User: Which surface of the target does this nanobody cover? The target is the calponin-homology domain of rice kinesin-like protein KIN-14A.

Target: ALRRHQAATWLESVIGPFGLSRCPSEQEFVAAVRNGIVLCKAINKIQPGAVPKVVANASCDSQPSTAFQYFENIRNFLVAVQELKLPCFEASDLEKDNIDAGSVGKIVDCVISLKSYHE

Starting nanobody: QVQLVESGGGLVQAGGSLRLSCAASGIDFKESLMAWYRQDPGKQRALVARIYPMGDTEYDDSVKGRFTISRDNAKNTVHLQMNSLKPEDTAVYYCNAEAFLTRPDYWGQGTQVTVSS

This is the structural model for those sequences.
């Protein structure tokens, strides 16, 4: 819980508030970051151009789904993290219906590593 | 070598149900984007249902409420539960997988679904 709070606080300090509670639950944390927008914005503040295109709406052909947009953001974020040689999580760690502490821990560790890299 | 093996197709009466299965090997299944496509004669394959590693799903409008895609990461299988089948659902159904980082599509050989009126 403490490391999750530290990760959430740092994200808000970098990109501005995005409506997460001070002490988010595991479910609240995953829900806040699983669309990839917060994470991509954060890494772009650290390394401008790390994710050149953050997909927030229909940037693909015709009617791209919200699920497609979120998946593309996460994929691009994880590629960027790997290029910085920082600890990664896997896309399946963001599954909302099967949240476990190990998966959330990996996500939190990734965010904390970005915080350390920034410093 | 990536292999996708479909099963569960066949002939069924309108209003009936079928459950398609696709067994995957040679791929990091839990991180793969899995989908079912259909192909009508002389046409391109069309998306029926997709399931993301993050657990999200999407469906063609014509099958919403009737078809359910699911995945079992322990068994490396993806399923398509097809309820309230209509003659219009008759097609060859293909399992599709997209690898997370490299993005190549992999395809099964297809399974025939025939819905009699």
């Amino acid at each position: 819980a403490l490391r999750r709070h530290q990760a959430a606080t740092w994200l808000e300090s970098v990109i501005g508030p995005f409506g997460l509670s001070r002490c988010p639950s595991e479910q609240e944390f995953v829900a806040a970051v699983r669309n990839g927008i917060v994470l991509c914005k954060a890494i772009n503040k650290i390394q401008p151009g790390a994710v050149p295109k953050v997909v927030a709406n229909a940037s693909c052909d015709s009617q791209p789904s919200t699920a497609f947009q979120y998946f593309e953001n996460i994929r691009n974020f994880l590629v960027a993290v790997q290029e910085l040689k920082l600890p990664c999580f896997e896309a399946s760690d963001l599954e909302k219906d099967n949240i476990d502490a190990g998966s959330v821990g990996k996500i939190v560790d990734c965010v904390i590593s970005l915080k350390s890299y920034h410093e | 070598q990536v292999q996708l093996v479909e099963s569960g197709g066949g002939l069924v009466q309108a209003g009936g149900s079928l459950r398609l299965s696709c067994a995957a090997s040679g791929i990091d299944f839990k991180e793969s984007l899995m989908a079912w496509y259909r192909q009508d004669p002389g046409k391109q394959r069309a998306l029926v249902a997709r399931i993301y590693p993050m657990g999200d799903t999407e469906y063609d409008d014509s099958v919403k409420g009737r078809f359910t895609i699911s995945r079992d990461n322990a068994k490396n299988t993806v399923h398509l539960q097809m309820n309230s089948l209509k003659p219009e659902d008759t097609a060859v159904y293909y399992c599709n997988a997209e690898a997370f980082l490299t993005r190549p599509d992999y395809w099964g050989q297809g399974t025939q679904v025939t819905v009699s009126s």

Reply: It covers a largely helical face, with the target's Ala67, Phe68, Phe71 and Ala91 bordered by charged Arg34, Glu72, Arg75 and Glu90. Numbering is sequential along each chain, not by an antibody scheme. Every structure and outcome here is computed rather than measured.

User: The first trial mutates the binder's leucine 33 to glutamate, aspartate 56 to tyrosine and arginine 103 to lysine. What happens?

Reply: Leu33 grazes the target's Phe71, while Asp56 and Arg103 form salt bridges with its Arg34 and Glu72. Predicted affinity falls sharply. No reliable pose emerges, perhaps because one charge pair disappears and a new charge lands beside an aromatic ring.

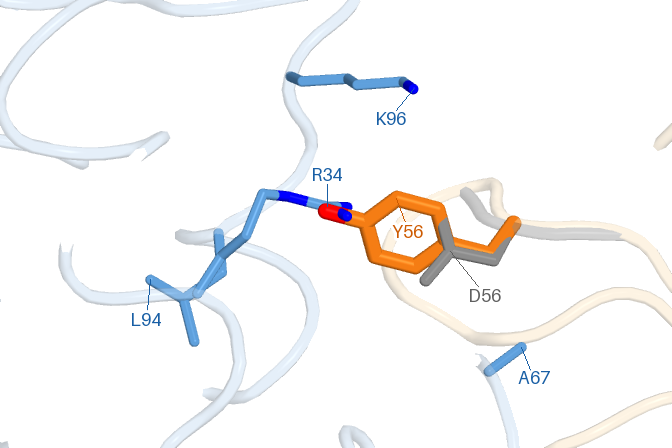
Aspartate 56 to tyrosine, overlaid on the earlier pose near Arg34 and Ala67, with the old side chain gray, the new orange and target residues blue. In every panel, a dashed line is a polar contact in that particular model; the text counts only contacts that most of the models share.

User: What about aspartate 28 to glutamate, glutamate 31 to aspartate and arginine 103 to lysine?

Reply: The binder's Asp28 and Glu31 lie near the target's like-charged Glu90, Glu31 hydrogen-bonds to Ala91 and Ser92, and Arg103 pairs with Glu72. This is expected to hurt. Asp31 misses Ser92 and Lys103 misses Glu72, suggesting that reach matters as well as charge.

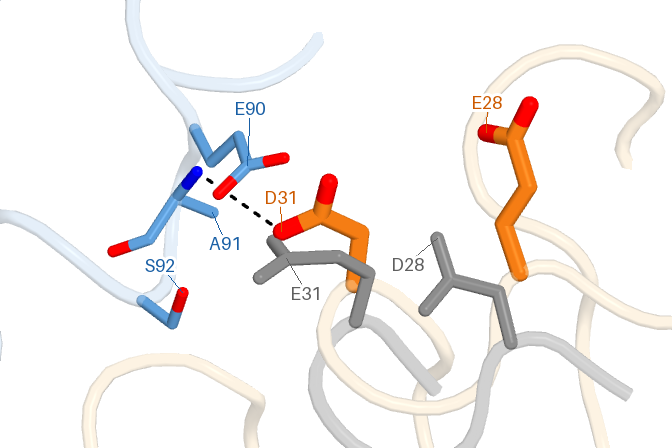
Glutamate 31 to aspartate and aspartate 28 to glutamate, with target Glu90, Ala91 and Ser92.

User: And aspartate 56 to phenylalanine, glutamate 58 to phenylalanine and phenylalanine 100 to aspartate?

Reply: Asp56 pairs with the target's Arg34, Glu58 hydrogen-bonds to Ser65, and Phe100 rests against Phe71, Arg75, Leu78 and Ala91. The result is a large predicted loss, with no dependable pose. Rings cannot replace those polar bonds, and aspartate probably suits the greasy patch poorly.

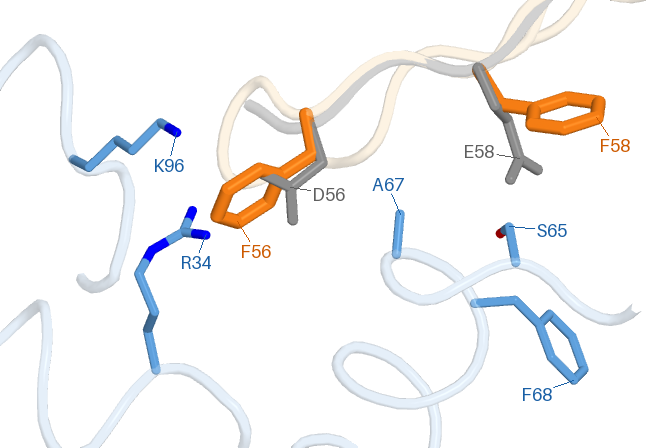
Aspartate 56 and glutamate 58 to phenylalanine, overlaid on the earlier pose near target Arg34 and Ser65.

User: How do aspartate 56 to histidine and glutamate 98 to aspartate fare?

Reply: The original acids pair with the target's Arg34 and Arg75, respectively. The mutations are predicted to be very harmful. The binder's placement becomes uncertain, possibly because removing one negative charge and shortening the other's reach weakens both salt bridges.

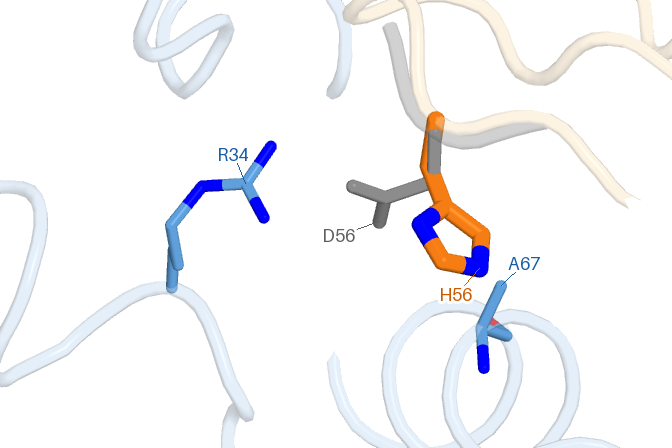
Aspartate 56 to histidine, overlaid on the earlier pose beside target Arg34 and Ala67.

User: What comes of lysine 30 to arginine, glycine 55 to arginine and glutamate 58 to aspartate?

Reply: Lys30 pairs with the target's Glu90, Gly55 brushes Glu95, and Glu58 bonds to Ser65. Predicted affinity rises, making this the running best. Arg30 trades its salt bridge for packing on Ser92, Asp58 keeps Ser65, and Arg55 forms a salt bridge with Glu95. That new pair plausibly helps, though no mutation is isolated. Elsewhere, the binder's Arg103 no longer pairs with Glu72.

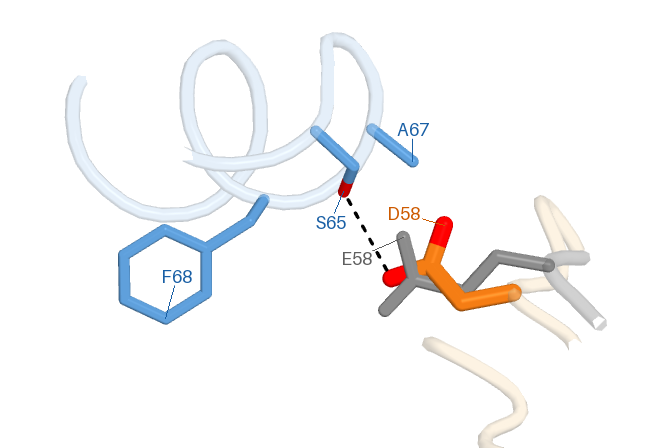
Glutamate 58 to aspartate, with target Ser65, Ala67 and Phe68.

User: From there, what about tyrosine 52 to leucine, glutamate 98 to asparagine and arginine 103 to asparagine?

Reply: Tyr52 covers the target's Ala67, Phe68 and Phe71 and hydrogen-bonds to Phe68's backbone; Glu98 and Arg103 both engage Arg75. The trial is expected to reduce affinity. Leu52 keeps the packing, but neither asparagine holds a contact, the pose shifts, and the binder's Glu31 loses Ser92. The weaker grip around Arg75 may be responsible.

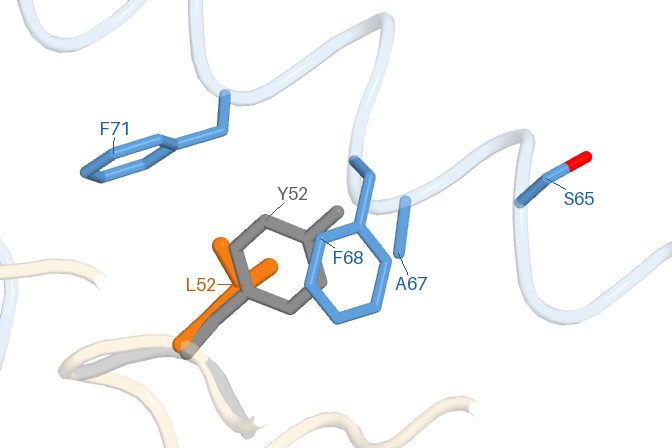
Tyrosine 52 to leucine, with target Ala67, Phe68 and Phe71.

User: And arginine 55 to tyrosine, glutamate 98 to isoleucine and arginine 103 to aspartate?

Reply: Arg55 pairs with the target's Glu95, while Glu98 pairs with Arg75 and Arg103 leans on it. This is a predicted loss. Tyr55 still touches Glu95, but Ile98 and Asp103 have no lasting contacts. Losing two salt bridges is the likely cost.

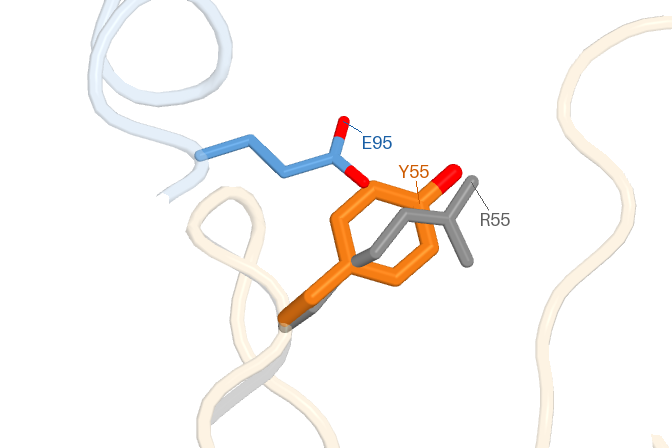
Arginine 55 to tyrosine, beside target Glu95.

User: What follows from arginine 30 to histidine, arginine 50 to histidine and tyrosine 52 to isoleucine?

Reply: Arg30 rests on the target's Ser92, Arg50 skims Phe68, and Tyr52 covers Ala67, Phe68 and Phe71. The combination is predicted to be harmless but no improvement, so it is not kept. His30 makes only glancing contact and Ile52 gives up Phe68. His50 may compensate by packing on Phe68 and bonding to Ser65.

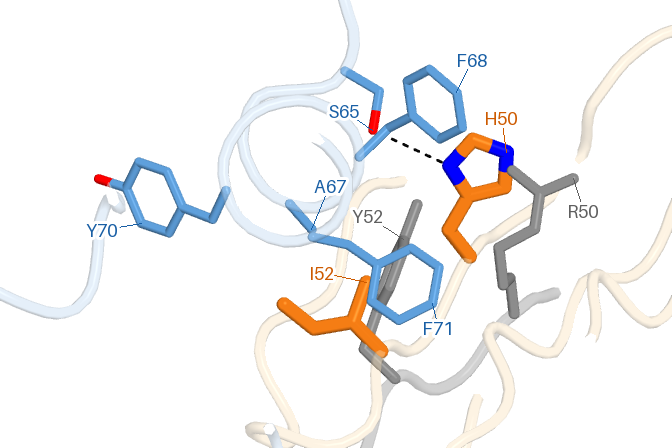
Tyrosine 52 to isoleucine and arginine 50 to histidine, with target Ser65, Phe68 and Phe71.

User: How about proline 104 to valine and aspartate 105 to glutamine?

Reply: Neither of these CDR3 residues steadily touches the target. The mutations are expected to enhance affinity, and this becomes the running best. The replacements make no steady contact either, but neighboring Arg103 now hydrogen-bonds to the target's Asn76 and again pairs with Glu72. The effect may be indirect, through the loop's shape.

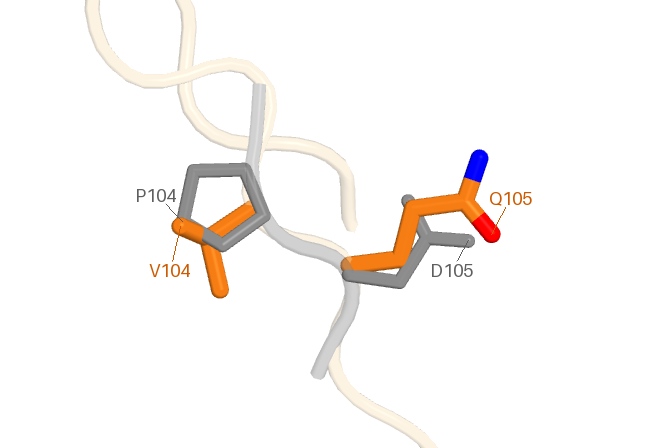
Proline 104 to valine and aspartate 105 to glutamine, with no target residue near enough to draw.

User: What do methionine 54 to serine and arginine 103 to leucine do?

Reply: Met54 nestles against the target's Phe71, Ala91 and Leu94, with a backbone bond to Arg34. Arg103 engages Glu72, Arg75 and Asn76. Predicted affinity falls. Ser54 gains a backbone bond to Lys96 but loses Ala91 and Arg34, and Leu103 retains only Arg75. Serine probably fills too little space, and leucine's side chain cannot form polar bonds.

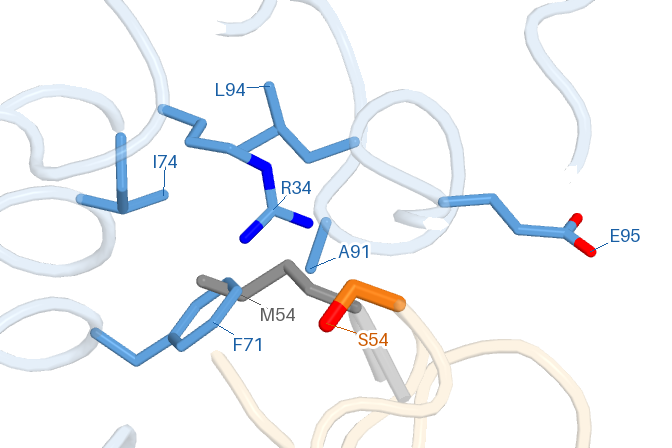
Methionine 54 to serine, with target Arg34, Phe71, Ala91 and Leu94.

User: And methionine 54 to tyrosine, threonine 57 to tryptophan and arginine 103 to tyrosine?

Reply: Met54 and Arg103 have those same contacts, while Thr57 has no stable partner. The trial is predicted to be harmful. Tyr54 keeps the packing and Trp57 reaches the target's Lys96, but Tyr103 touches only Arg75, and Arg34 loses its bonds to binder positions 54 and 56. Added bulk apparently cannot repay the missing polar contacts.

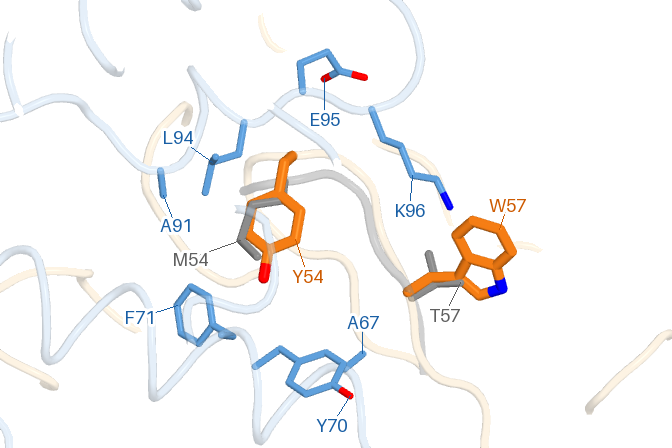
Methionine 54 to tyrosine and threonine 57 to tryptophan, with target Phe71, Leu94 and Lys96.

User: What about aspartate 28 to phenylalanine, phenylalanine 100 to leucine and arginine 103 to phenylalanine?

Reply: Asp28 sits near the target's Glu90, Phe100 spans Phe71, Arg75, Leu78 and Ala91, and Arg103 bonds to Glu72 and Asn76. These mutations are expected to hurt. Phe28 scarcely meets Glu90, Leu100 packs only on Phe71 and Arg75 and loses a backbone bond to the latter, and Phe103 keeps only Arg75. The lost polar bonds may explain it.

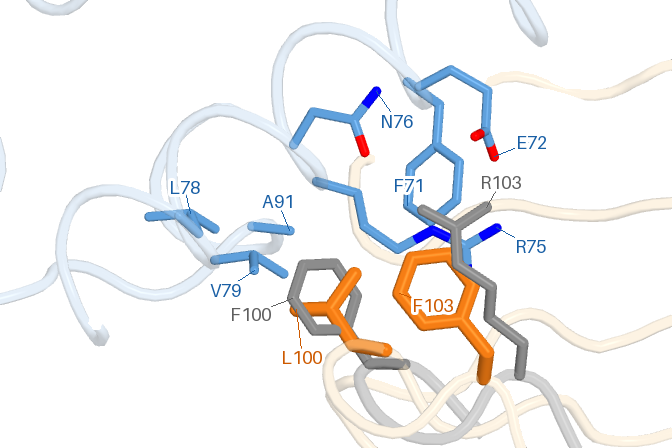
Phenylalanine 100 to leucine and arginine 103 to phenylalanine, with target Phe71, Glu72, Arg75 and Asn76.

User: How do arginine 50 to histidine, tyrosine 52 to aspartate and glutamate 98 to isoleucine turn out?

Reply: Arg50 grazes the target's Phe68, Tyr52 covers Ala67, Phe68 and Phe71, and Glu98 pairs with Arg75. Predicted affinity drops steeply. His50 packs on Phe68, Asp52 retains only Phe71, and Ile98 makes no steady contact. Since His50 was tolerated earlier, the likelier causes are a charge against the nonpolar patch and the missing salt bridge.

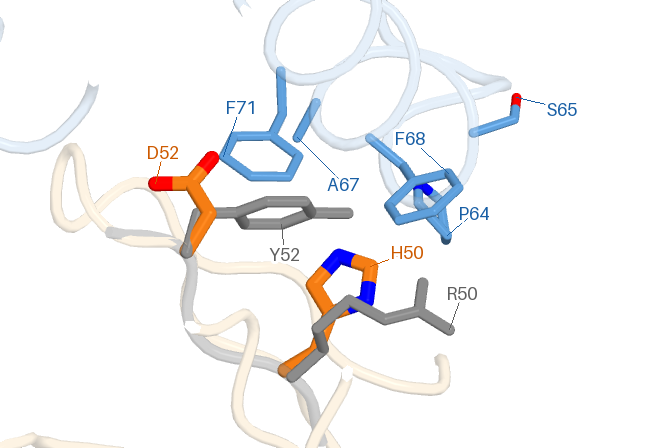
Tyrosine 52 to aspartate and arginine 50 to histidine, with target Ala67, Phe68 and Phe71.

User: And tyrosine 52 to phenylalanine, arginine 55 to lysine and phenylalanine 100 to glycine?

Reply: Tyr52 covers that patch and bonds to the target's Phe68 backbone, Arg55 pairs with Glu95, and Phe100 lies against Phe71, Arg75, Leu78 and Ala91. This is a predicted gain and the new running best. Phe52 keeps the packing without the hydrogen bond, Lys55 keeps the salt bridge, and Gly100 retains just a backbone bond to Arg75. The binder's Leu33 now packs on Phe68 and Phe71, and Arg50 on Phe68. Less bulk may allow a closer fit, though no single mutation can be credited.

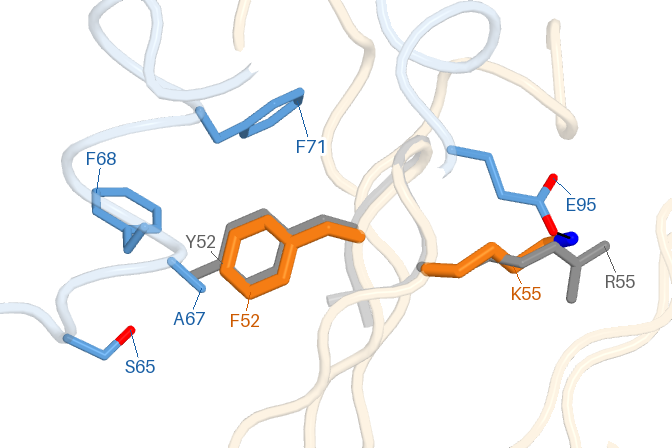
Tyrosine 52 to phenylalanine and arginine 55 to lysine, with target Phe68, Phe71 and Glu95.

User: What happens with phenylalanine 52 to methionine, proline 53 to arginine and aspartate 56 to asparagine?

Reply: Phe52 covers the target's Ala67, Phe68 and Phe71, Pro53 tucks against Phe71, Ala91 and Ser92, and Asp56 pairs with Arg34. The trial is expected to reduce affinity greatly. No convincing pose forms; arginine may crowd proline's site, and asparagine lacks the charge for Arg34.

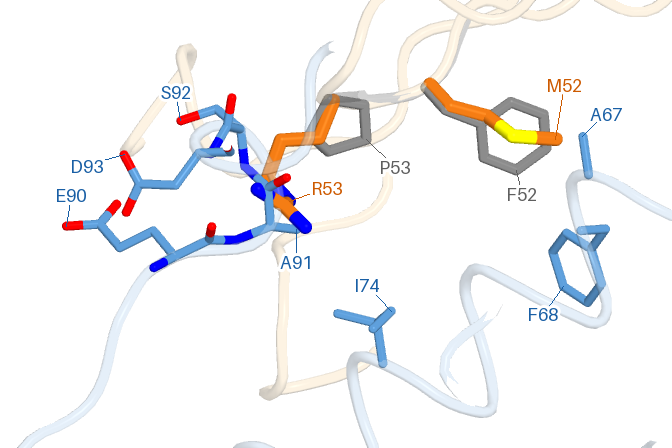
Proline 53 to arginine and phenylalanine 52 to methionine, overlaid on the earlier pose near target Phe68, Ala91 and Ser92.

User: How about arginine 30 to serine and proline 53 to tryptophan?

Reply: Both original residues touch the target's Ser92, and Pro53 also meets Phe71 and Ala91. A large predicted loss follows, leaving the pose unresolved. Position 30 has tolerated other residues, so tryptophan's bulk is the stronger suspect.

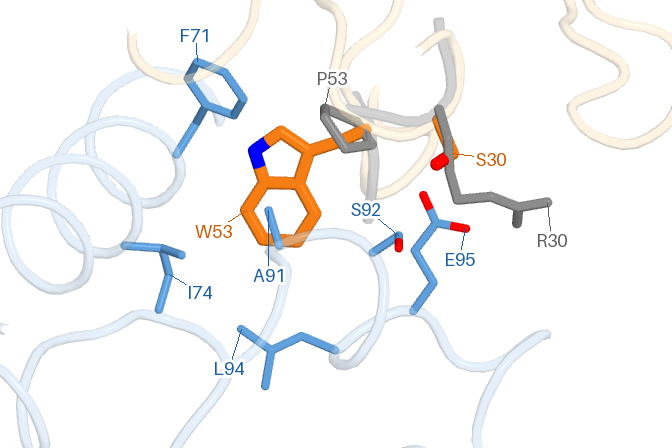
Proline 53 to tryptophan and arginine 30 to serine, with target Phe71, Ala91 and Ser92.

User: And leucine 33 to aspartate, lysine 55 to histidine and aspartate 56 to tyrosine?

Reply: Leu33 packs on the target's Phe68 and Phe71, while Lys55 and Asp56 pair with Glu95 and Arg34. This is expected to hurt badly. There is no trustworthy pose, plausibly because two charge pairs go and an acid faces aromatic rings.

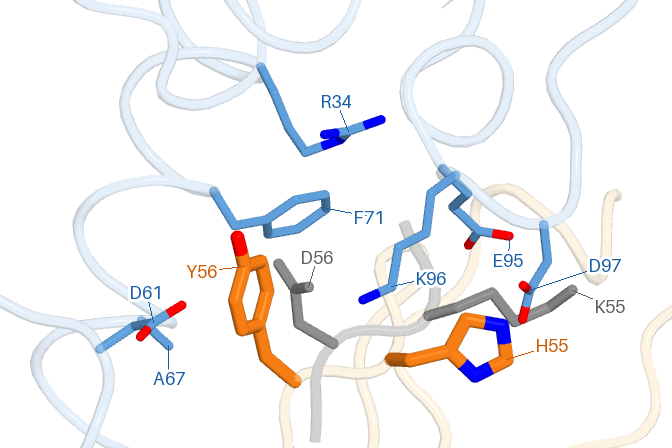
Aspartate 56 to tyrosine and lysine 55 to histidine, overlaid on the earlier pose near target Arg34 and Glu95.

User: Which design is best overall, and what does this target want?

Reply: The best carries Arg30, Phe52, Lys55, Asp58, Gly100, Val104 and Gln105. Its predicted affinity is far above the start's, with a confidently modelled interface.

Final nanobody: QVQLVESGGGLVQAGGSLRLSCAASGIDFRESLMAWYRQDPGKQRALVARIFPMKDTDYDDSVKGRFTISRDNAKNTVHLQMNSLKPEDTAVYYCNAEAGLTRVQYWGQGTQVTVSS

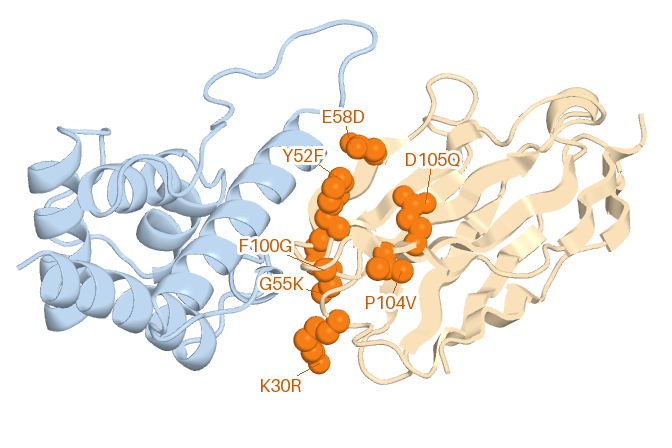
The final complex, with the target pale blue, the binder pale orange and changed side chains as orange spheres.

The predictions favor a nonpolar center: the binder's Leu33, Phe52, compact Pro53 and Met54 around the target's Phe71, with Leu101 on Leu78 and Val79. Position 100 needs no side chain in this setting.

Around that center they favor matched charges with enough reach: the binder's Asp56 for Arg34, Glu98 for Arg75, Arg103 for Glu72 and Asn76, and lysine or arginine at 55 for Glu95. Glu31 supplies hydrogen bonds to the target's Ala91 and Ser92.

They disfavor acids at binder positions 33, 52 and 100, bulk at 53, and replacing Glu31, Met54, Asp56, Glu98 or Arg103, although each of those warnings rests on mutations made in combination.